User: The target is an ArsC family transcriptional regulator from Nonlabens.

Target sequence: MISLATDEREIVLLYDSNNKNHREIYAYAVAAKKPLNAIDVNKQHTTGTQWSEIANKLDKDVKDLIDTDHSIFIEKHGKKVSLTNDGAIKLLQNDPEMLLFPIAVQGDKAKVLHLYGDMTDFIGPDTAAVNIP

Starting minibinder: GIYDLKIEIFDVEKPTYLPPIYIRVEVDTLEELIKAAEKALSEKLGDEVTLKFFPARLEEYPVLIFFAETKSGKDYGIRITLRQ

Predicted starting complex, target first:
């Protein structure tokens, strides 16, 4: 299986550039100046195997990654639909904007990023002798 | 206190770094520092800039990271490095 990241120090960030919250997290990750591979799910195809690997690293099912409150999801599937794992994979491949939150992967660590502060698990604080007011 | 700030600016949409801003400020609070940075950024970018910051223990960090929004709707990543 080909890993999403080839360097254990490199942060792989999956995000949707059309989503404001995802863009905020992307901007924060870039400004941290750590090794970063930012994958815009609208511009890059992510295979079903890659989605399964991501979900496994997160200890989740692929369906847990989907915004089931998204207007497009509701229009196509209704409000109370149960997704199979394969159905969720196909949905993300066809409509990646239904990705609920960005996802960071670094080596064996993976995390769903609800807020840009969740990036601290990967980027850590830079420390220095300078005190801030 | 008196601080020399390096403000690094990442334009999310291009995407690329713009030339940084170097300013010296005299500020007594984080709020004053943020306002000074917003002013410098607004002048450089020609647009009203608002910084969003997730709360942290700032006295332990030499670097502050922000998401910046402008009145016109542009998005930036901001990294501020402080020296005394």
């Amino acid at each position: 299986m080909i890993s999403l990241a080839t360097d254990e120090r490199e942060i792989v960030l999956l995000y949707d550039s059309n989503n404001k919250n995802h863009r905020e997290i992307y901007a924060y990750a870039v400004a941290a100046k750590k090794p970063l591979n930012a994958i815009d799910v609208n511009k890059q195809h992510t295979t079903g195997t890659q989605w399964s690997e991501i979900a496994n690293k997160l200890d989740k099912d692929v369906k847990d990654l989907i915004d089931t409150d998204h207007s497009i999801f509701i229009e196509k599937h209704g409000k109370k639909v149960s997704l199979t794992n394969d159905g969720a994979i196909k949905l993300l491949q066809n409509d990646p904007e239904m990705l609920l939150f960005p996802i960071a992967v670094q080596g064996d660590k993976a995390k769903v990023l609800h807020l840009y502060g969740d990036m601290t698990d990967f980027i850590g604080p830079d420390t220095a002798a300078v005190n801030i007011p | 206190g008196i601080y020399d700030l390096k403000i690094e600016i990442f334009d999310v949409e291009k995407p690329t770094y713009l030339p940084p801003i170097y300013i010296r400020v005299e500020v007594d609070t984080l709020e004053e520092l943020i306002k000074a940075a917003e002013k410098a950024l607004s002048e450089k970018l020609g647009d009203e800039v608002t910084l969003k910051f997730f709360p942290a223990r700032l006295e332990e960090y030499p670097v502050l990271i922000f998401f910046a929004e402008t009145k016109s709707g542009k998005d930036y990543g901001i990294r501020i490095t402080l020296r005394q």

Expert: All structures and outcomes here are computed predictions, with no binding measurements behind them.

User: What happens with Glu8→Asp, Glu60→Met, Ile65→Ser and Arg83→Glu in the binder?

Expert: This mutant is expected to hurt badly, so the starting design remains the template. No reliable placement on the target emerges. In the template, Ile65 rests against target Tyr28, Ala31 and Ala32, and Glu8 forms a salt bridge with target Lys33. Polar serine may suit that nonpolar patch poorly, and aspartate has less reach, but neither can be blamed alone.

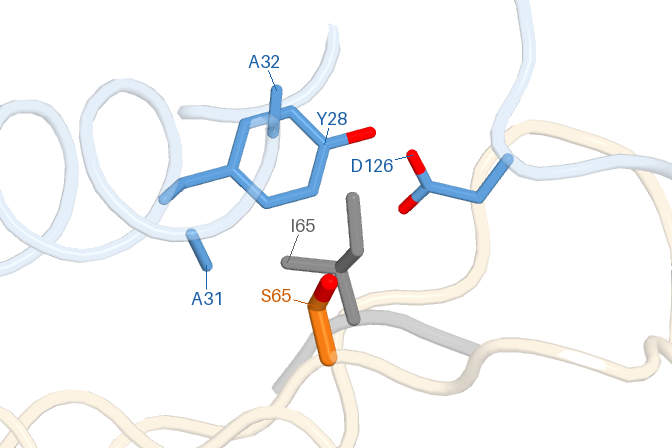
Ile65→Ser, with the old side chain gray, the new one orange, and target Tyr28, Ala31, Ala32 and Asp126 blue. In every panel, a dashed line is a polar contact in that particular model; the description keeps to bonds found in a majority of the models.

User: What about Glu8→Ser, Phe53→Leu, Phe54→Ile and Tyr61→Gly?

Expert: These are also expected to hurt severely, leaving no dependable pose. Serine cannot keep the salt bridge to target Lys33, and glycine removes the ring lying against target Pro125. Binder loop residues 53 and 54 hydrogen-bond to target Tyr116 through their backbones, which new side chains might disturb indirectly.

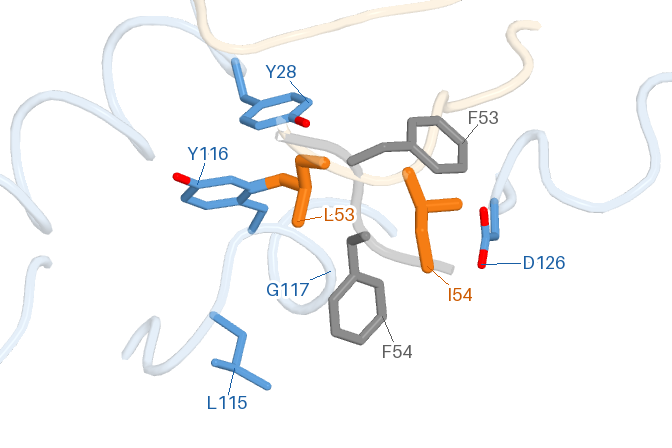
Phe54→Ile and Phe53→Leu near target Tyr28, Tyr116 and Asp126.

User: And Phe67→Tyr?

Expert: It is expected to help, and this mutant becomes the template. On the binder's fifth strand, phenylalanine meets target Lys20, Glu24 and Ala27, while tyrosine keeps Glu24 and Ala27. Binder Asp75 also loses its salt bridge to target Lys20. A hydroxyl may suit these charged surroundings, but the contacts do not explain the gain.

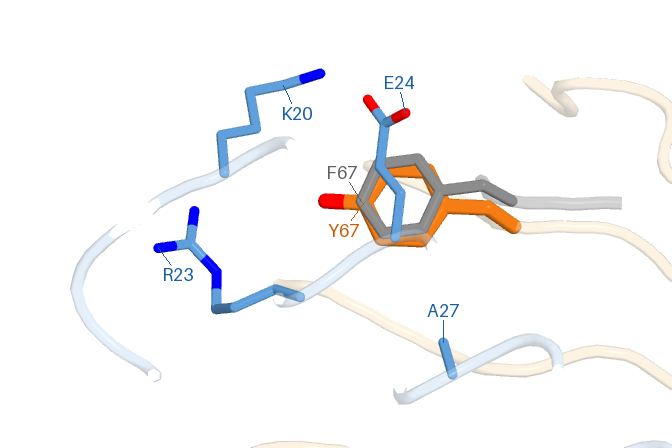
Phe67→Tyr beside target Lys20, Arg23, Glu24 and Ala27.

User: What does Phe10→Val do?

Expert: The change is expected to hurt. Phenylalanine on the first strand spans target Tyr26 and Val30, whereas valine reaches only Val30. The binder shifts, and its Tyr17 loses a hydrogen bond to the target's Val30 backbone. The large ring probably helps hold this edge in place.

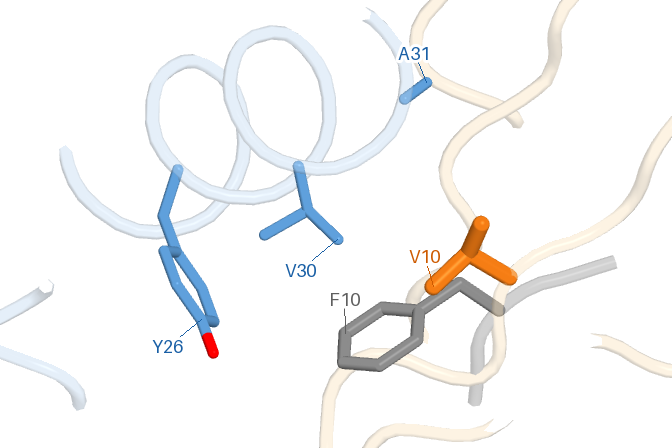
Phe10→Val with target Tyr26, Val30 and Ala31.

User: How does Tyr67→Lys fare?

Expert: Lysine is expected to hurt greatly. The ring lying against target Glu24 and Ala27 is gone, and no convincing complex is predicted. Although Glu24 looks like a partner for lysine, target Lys20 and Arg23 are nearby, so repulsion may compound the lost packing.

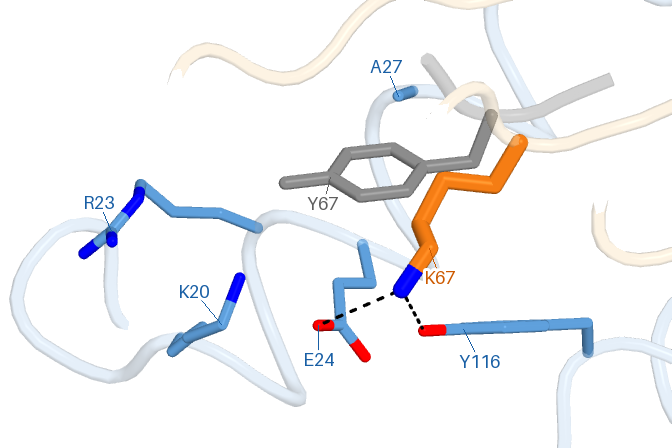
Tyr67→Lys among target Lys20, Arg23, Glu24 and Ala27.

User: And Tyr67→Gln?

Expert: That is expected to hurt too, though less than lysine. Glutamine retains contact with target Glu24 but lets go of Ala27, and the return of binder Asp75's salt bridge to target Lys20 does not compensate. Taken together, the variants suggest that position 67 favors an aromatic ring over a flexible polar chain.

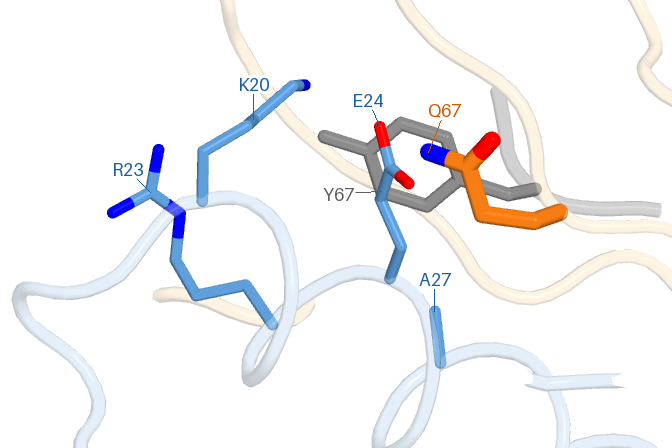
Tyr67→Gln beside target Lys20, Arg23, Glu24 and Ala27.

User: What about Glu8→Leu, Phe10→Met, Leu30→Lys and Tyr76→Thr?

Expert: The combination is expected to hurt badly, and the binder's placement becomes uncertain. Leucine cannot form a salt bridge with target Lys33, and methionine replaces the ring covering target Tyr26 and Val30. Binder Leu30 and Tyr76 only graze the target in the template, though changing them could affect the fold. Any of these may contribute.

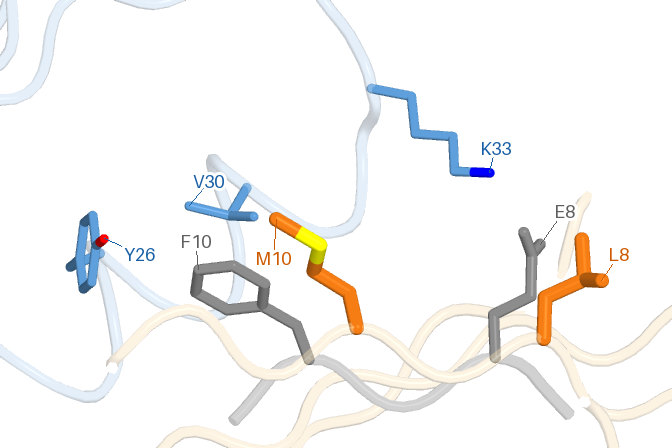
Phe10→Met and Glu8→Leu, laid onto the template's pose, with target Tyr26, Val30 and Lys33.

User: What comes of Pro55→Leu?

Expert: This change is expected to help and is carried forward. Proline on the fourth strand only brushes target Tyr28, and leucine sits just as lightly near target Thr120, Gly124 and Pro125. The gains lie elsewhere: binder Lys52 meets target Tyr116 and hydrogen-bonds through its backbone to target Tyr28, while binder Val12 reaches target Arg23. Removing proline's backbone constraint may let this stretch settle better.

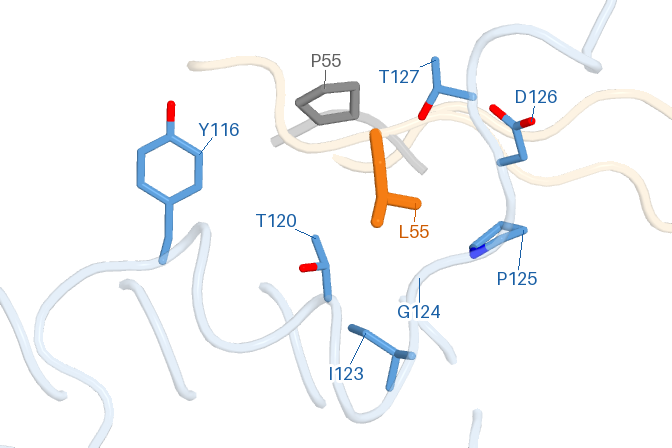
Pro55→Leu near target Tyr116, Thr120, Ile123, Gly124 and Pro125.

User: And Pro15→Lys, Leu30→Ile, Phe53→Tyr and Glu59→Trp?

Expert: They are expected to make little difference, so the template stays. Where Phe53 only skims target Tyr28, Tyr53 hydrogen-bonds to target Glu24 and leans on Tyr116. However, binder residue 30 loses its backbone hydrogen bond with target Pro133, and binder Trp59 finds no lasting partner. Gains and losses may cancel.

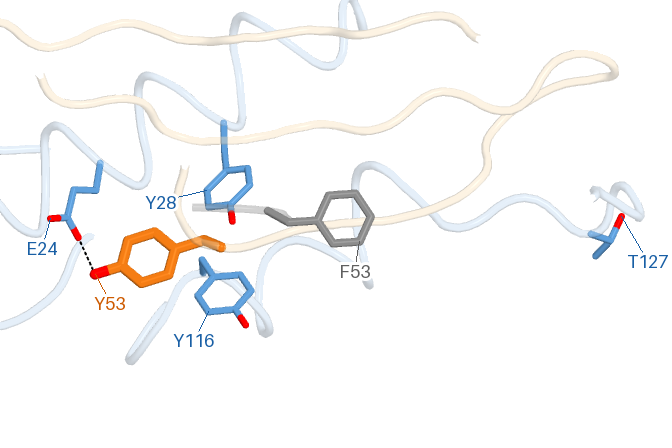
Phe53→Tyr with target Glu24, Tyr28 and Tyr116.

User: What about Phe53→Gly, Arg57→Met, Ile65→Val and Asp75→Glu?

Expert: Together they are expected to help, giving a new template. Arg57 on the fourth strand sits near the like charge of target Lys34, whereas methionine nestles against target Ala32 and Ile123. Val65 keeps target Tyr28 and Ala31, and Glu75 preserves the salt bridge to target Arg23. Gly53 makes little contact, but binder Leu55 now presses on target Tyr28 and Tyr116, and binder Phe54 moves to target Ile132. Trading repulsion for nonpolar packing is a plausible reason, although no change is isolated.

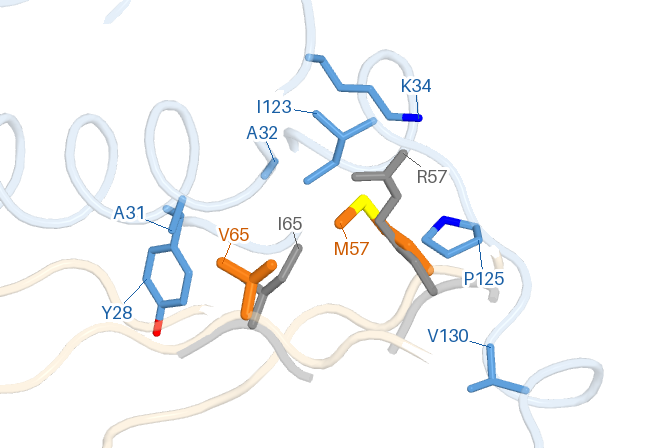
Arg57→Met and Ile65→Val with target Tyr28, Ala31, Ala32, Lys34 and Ile123.

User: How does Gly77→Leu fare?

Expert: It is expected to hurt severely. Glycine on the sixth strand lies lightly over target Ala27 and Ala31. Leucine contacts both, plus Tyr28, but binder Val12 loses target Ala27 and binder Tyr17 loses its hold on target Val30. The added bulk probably wedges the sheet away from the target helix.

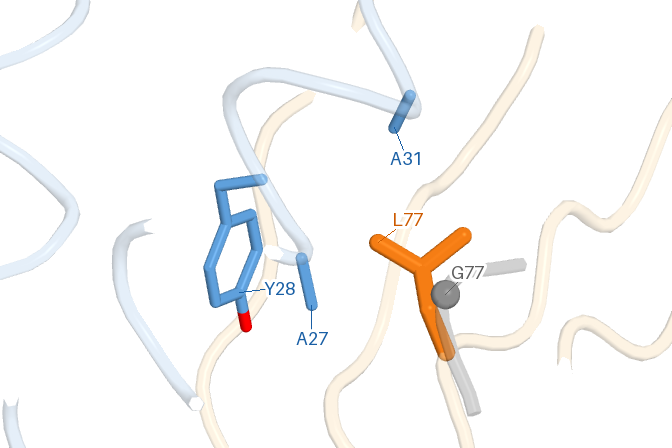
Gly77→Leu facing target Ala27, Tyr28 and Ala31.

User: And Thr29→Met, Gly53→Phe, Tyr76→Ala and Gly77→Trp?

Expert: This mutant is likewise expected to hurt greatly. Tryptophan reaches target Ala27, Tyr28 and Tyr116 and hydrogen-bonds to the Glu24 backbone, but the binder moves, taking its Phe10 and Val12 off target Tyr26. That fits crowding at position 77, though the accompanying changes may matter too.

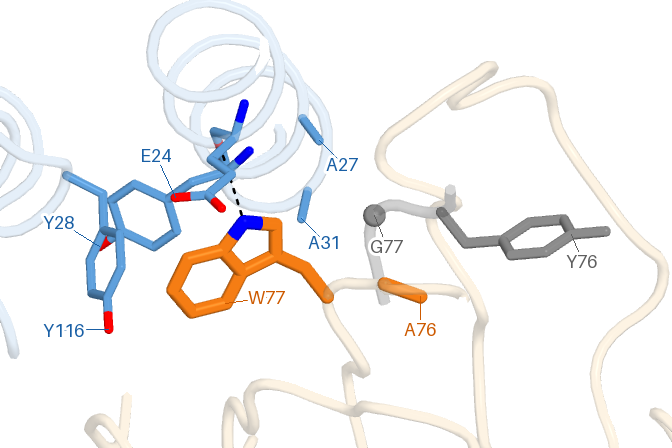
Gly77→Trp and Tyr76→Ala near target Glu24, Ala27, Tyr28 and Tyr116.

User: What do Lys52→Arg, Phe54→Pro, Leu58→Lys and Gly77→Ala do?

Expert: The expected effect is roughly neutral, and they are not kept. Arg52 preserves lysine's salt bridge to target Glu24, while Pro54 gives up target Ile132. Ala77 fits against target Ala27 and Val30, though binder Val12 and Tyr17 again lose contacts. A methyl group at 77 seems tolerable, at least in this company.

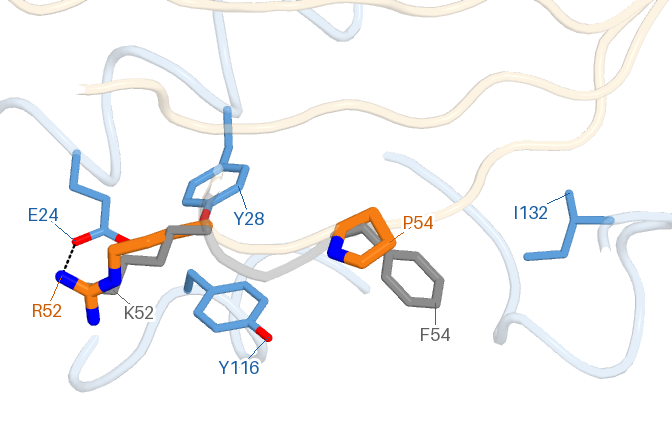
Lys52→Arg and Phe54→Pro with target Glu24, Tyr28, Tyr116 and Ile132.

User: What about Tyr17→Phe?

Expert: It is expected neither to help nor to hurt, so tyrosine stays. This loop residue loses its hydrogen bond to the target's Val30 backbone, but the ring still covers target Val30 and Lys33. The hydroxyl therefore appears dispensable.

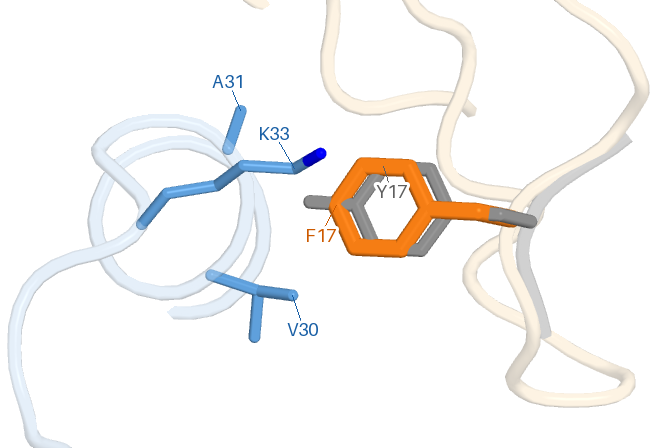
Tyr17→Phe beside target Val30, Ala31 and Lys33.

User: And Phe10→Tyr, Phe54→Leu, Leu55→Pro and Thr81→Val?

Expert: These are expected to hurt. Tyr10 keeps the ring's contacts and adds a hydrogen bond to target Tyr26. However, Pro55 gives up leucine's packing against target Tyr28, Tyr116 and Ile123, Leu54 leaves target Ile132, and binder Lys52 loses its salt bridge to target Glu24. Proline is a likely contributor, since its replacement alone is favored in the earlier mutant.

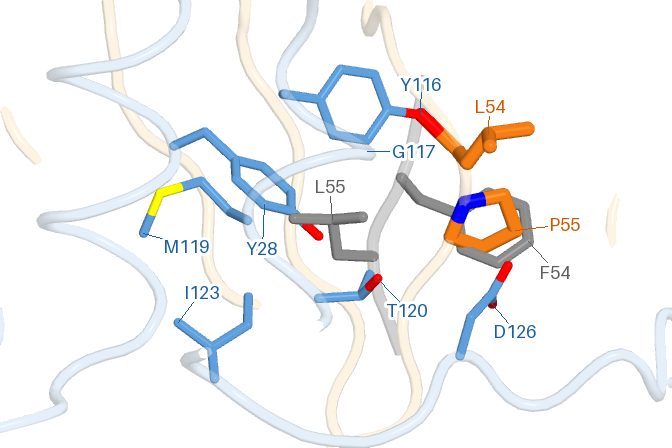
Leu55→Pro and Phe54→Leu near target Tyr28, Tyr116, Ile123 and Asp126.

User: What does Leu58→Ile do?

Expert: No appreciable change is expected, and the template stands. Leucine on the fourth strand just grazes target Pro125 and Val130, while isoleucine lies more closely against Ala129 and Val130. Extra contact with this part of the target loop seems to add little.

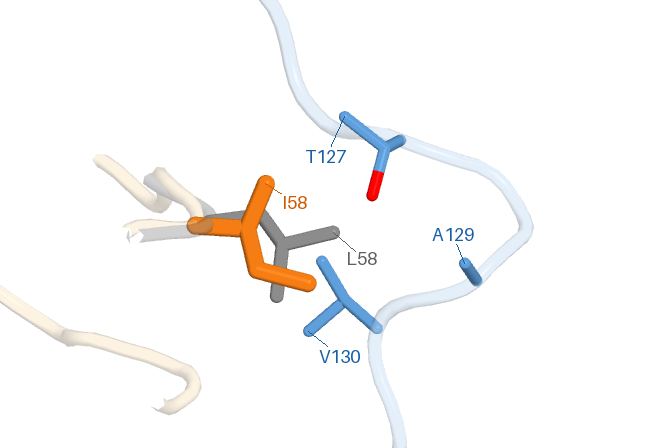
Leu58→Ile with target Thr127, Ala129 and Val130.

User: Which design is best overall?

Expert: It is the template carrying Phe53→Gly, Pro55→Leu, Arg57→Met, Ile65→Val, Phe67→Tyr and Asp75→Glu. It is predicted to be far better than the start, with a confidently modelled interface.

Final sequence: GIYDLKIEIFDVEKPTYLPPIYIRVEVDTLEELIKAAEKALSEKLGDEVTLKGFLAMLEEYPVLVFYAETKSGKEYGIRITLRQ

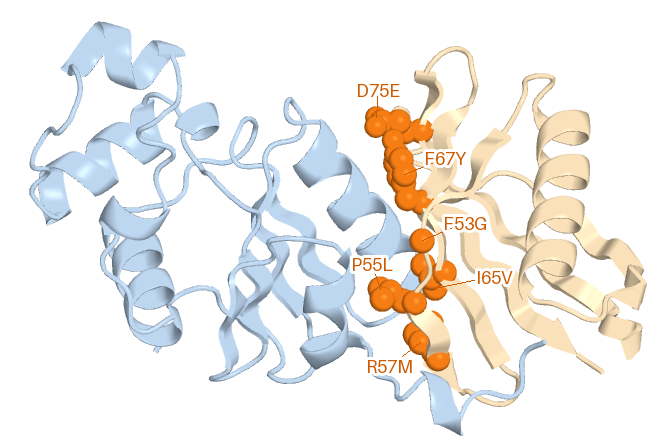
The whole final complex, with the target pale blue, the binder pale orange and side chains that differ from the start as orange spheres.

User: What does this target want from a binder?

Expert: The predictions favor a sheet lying close against the target helix from Lys20 to Ala32. Single changes give the clearest guidance: an aromatic ring at binder position 10 to cover target Tyr26 and Val30, tyrosine at 67 beside target Glu24, and leucine rather than proline at 55, facing target Tyr28, Tyr116 and Ile123. At 17, tyrosine and phenylalanine serve about equally.

With less direct support, they favor nonpolar side chains at binder positions 57 and 65, near target Ala31, Ala32 and Ile123, and at 54, 64 and 82 against target Ile132. Complementary charges line the rim, where binder Glu8, Glu59, Glu69 and Glu75 pair with target Lys33, Lys34, Lys20 and Arg23 respectively, and binder Lys52 pairs with target Glu24.

They disfavor bulk at binder position 77, lysine or glutamine at 67, shrinking 10 to valine and, less certainly, positive charge at 57. New contacts appear to be worth little when they displace the packing around them.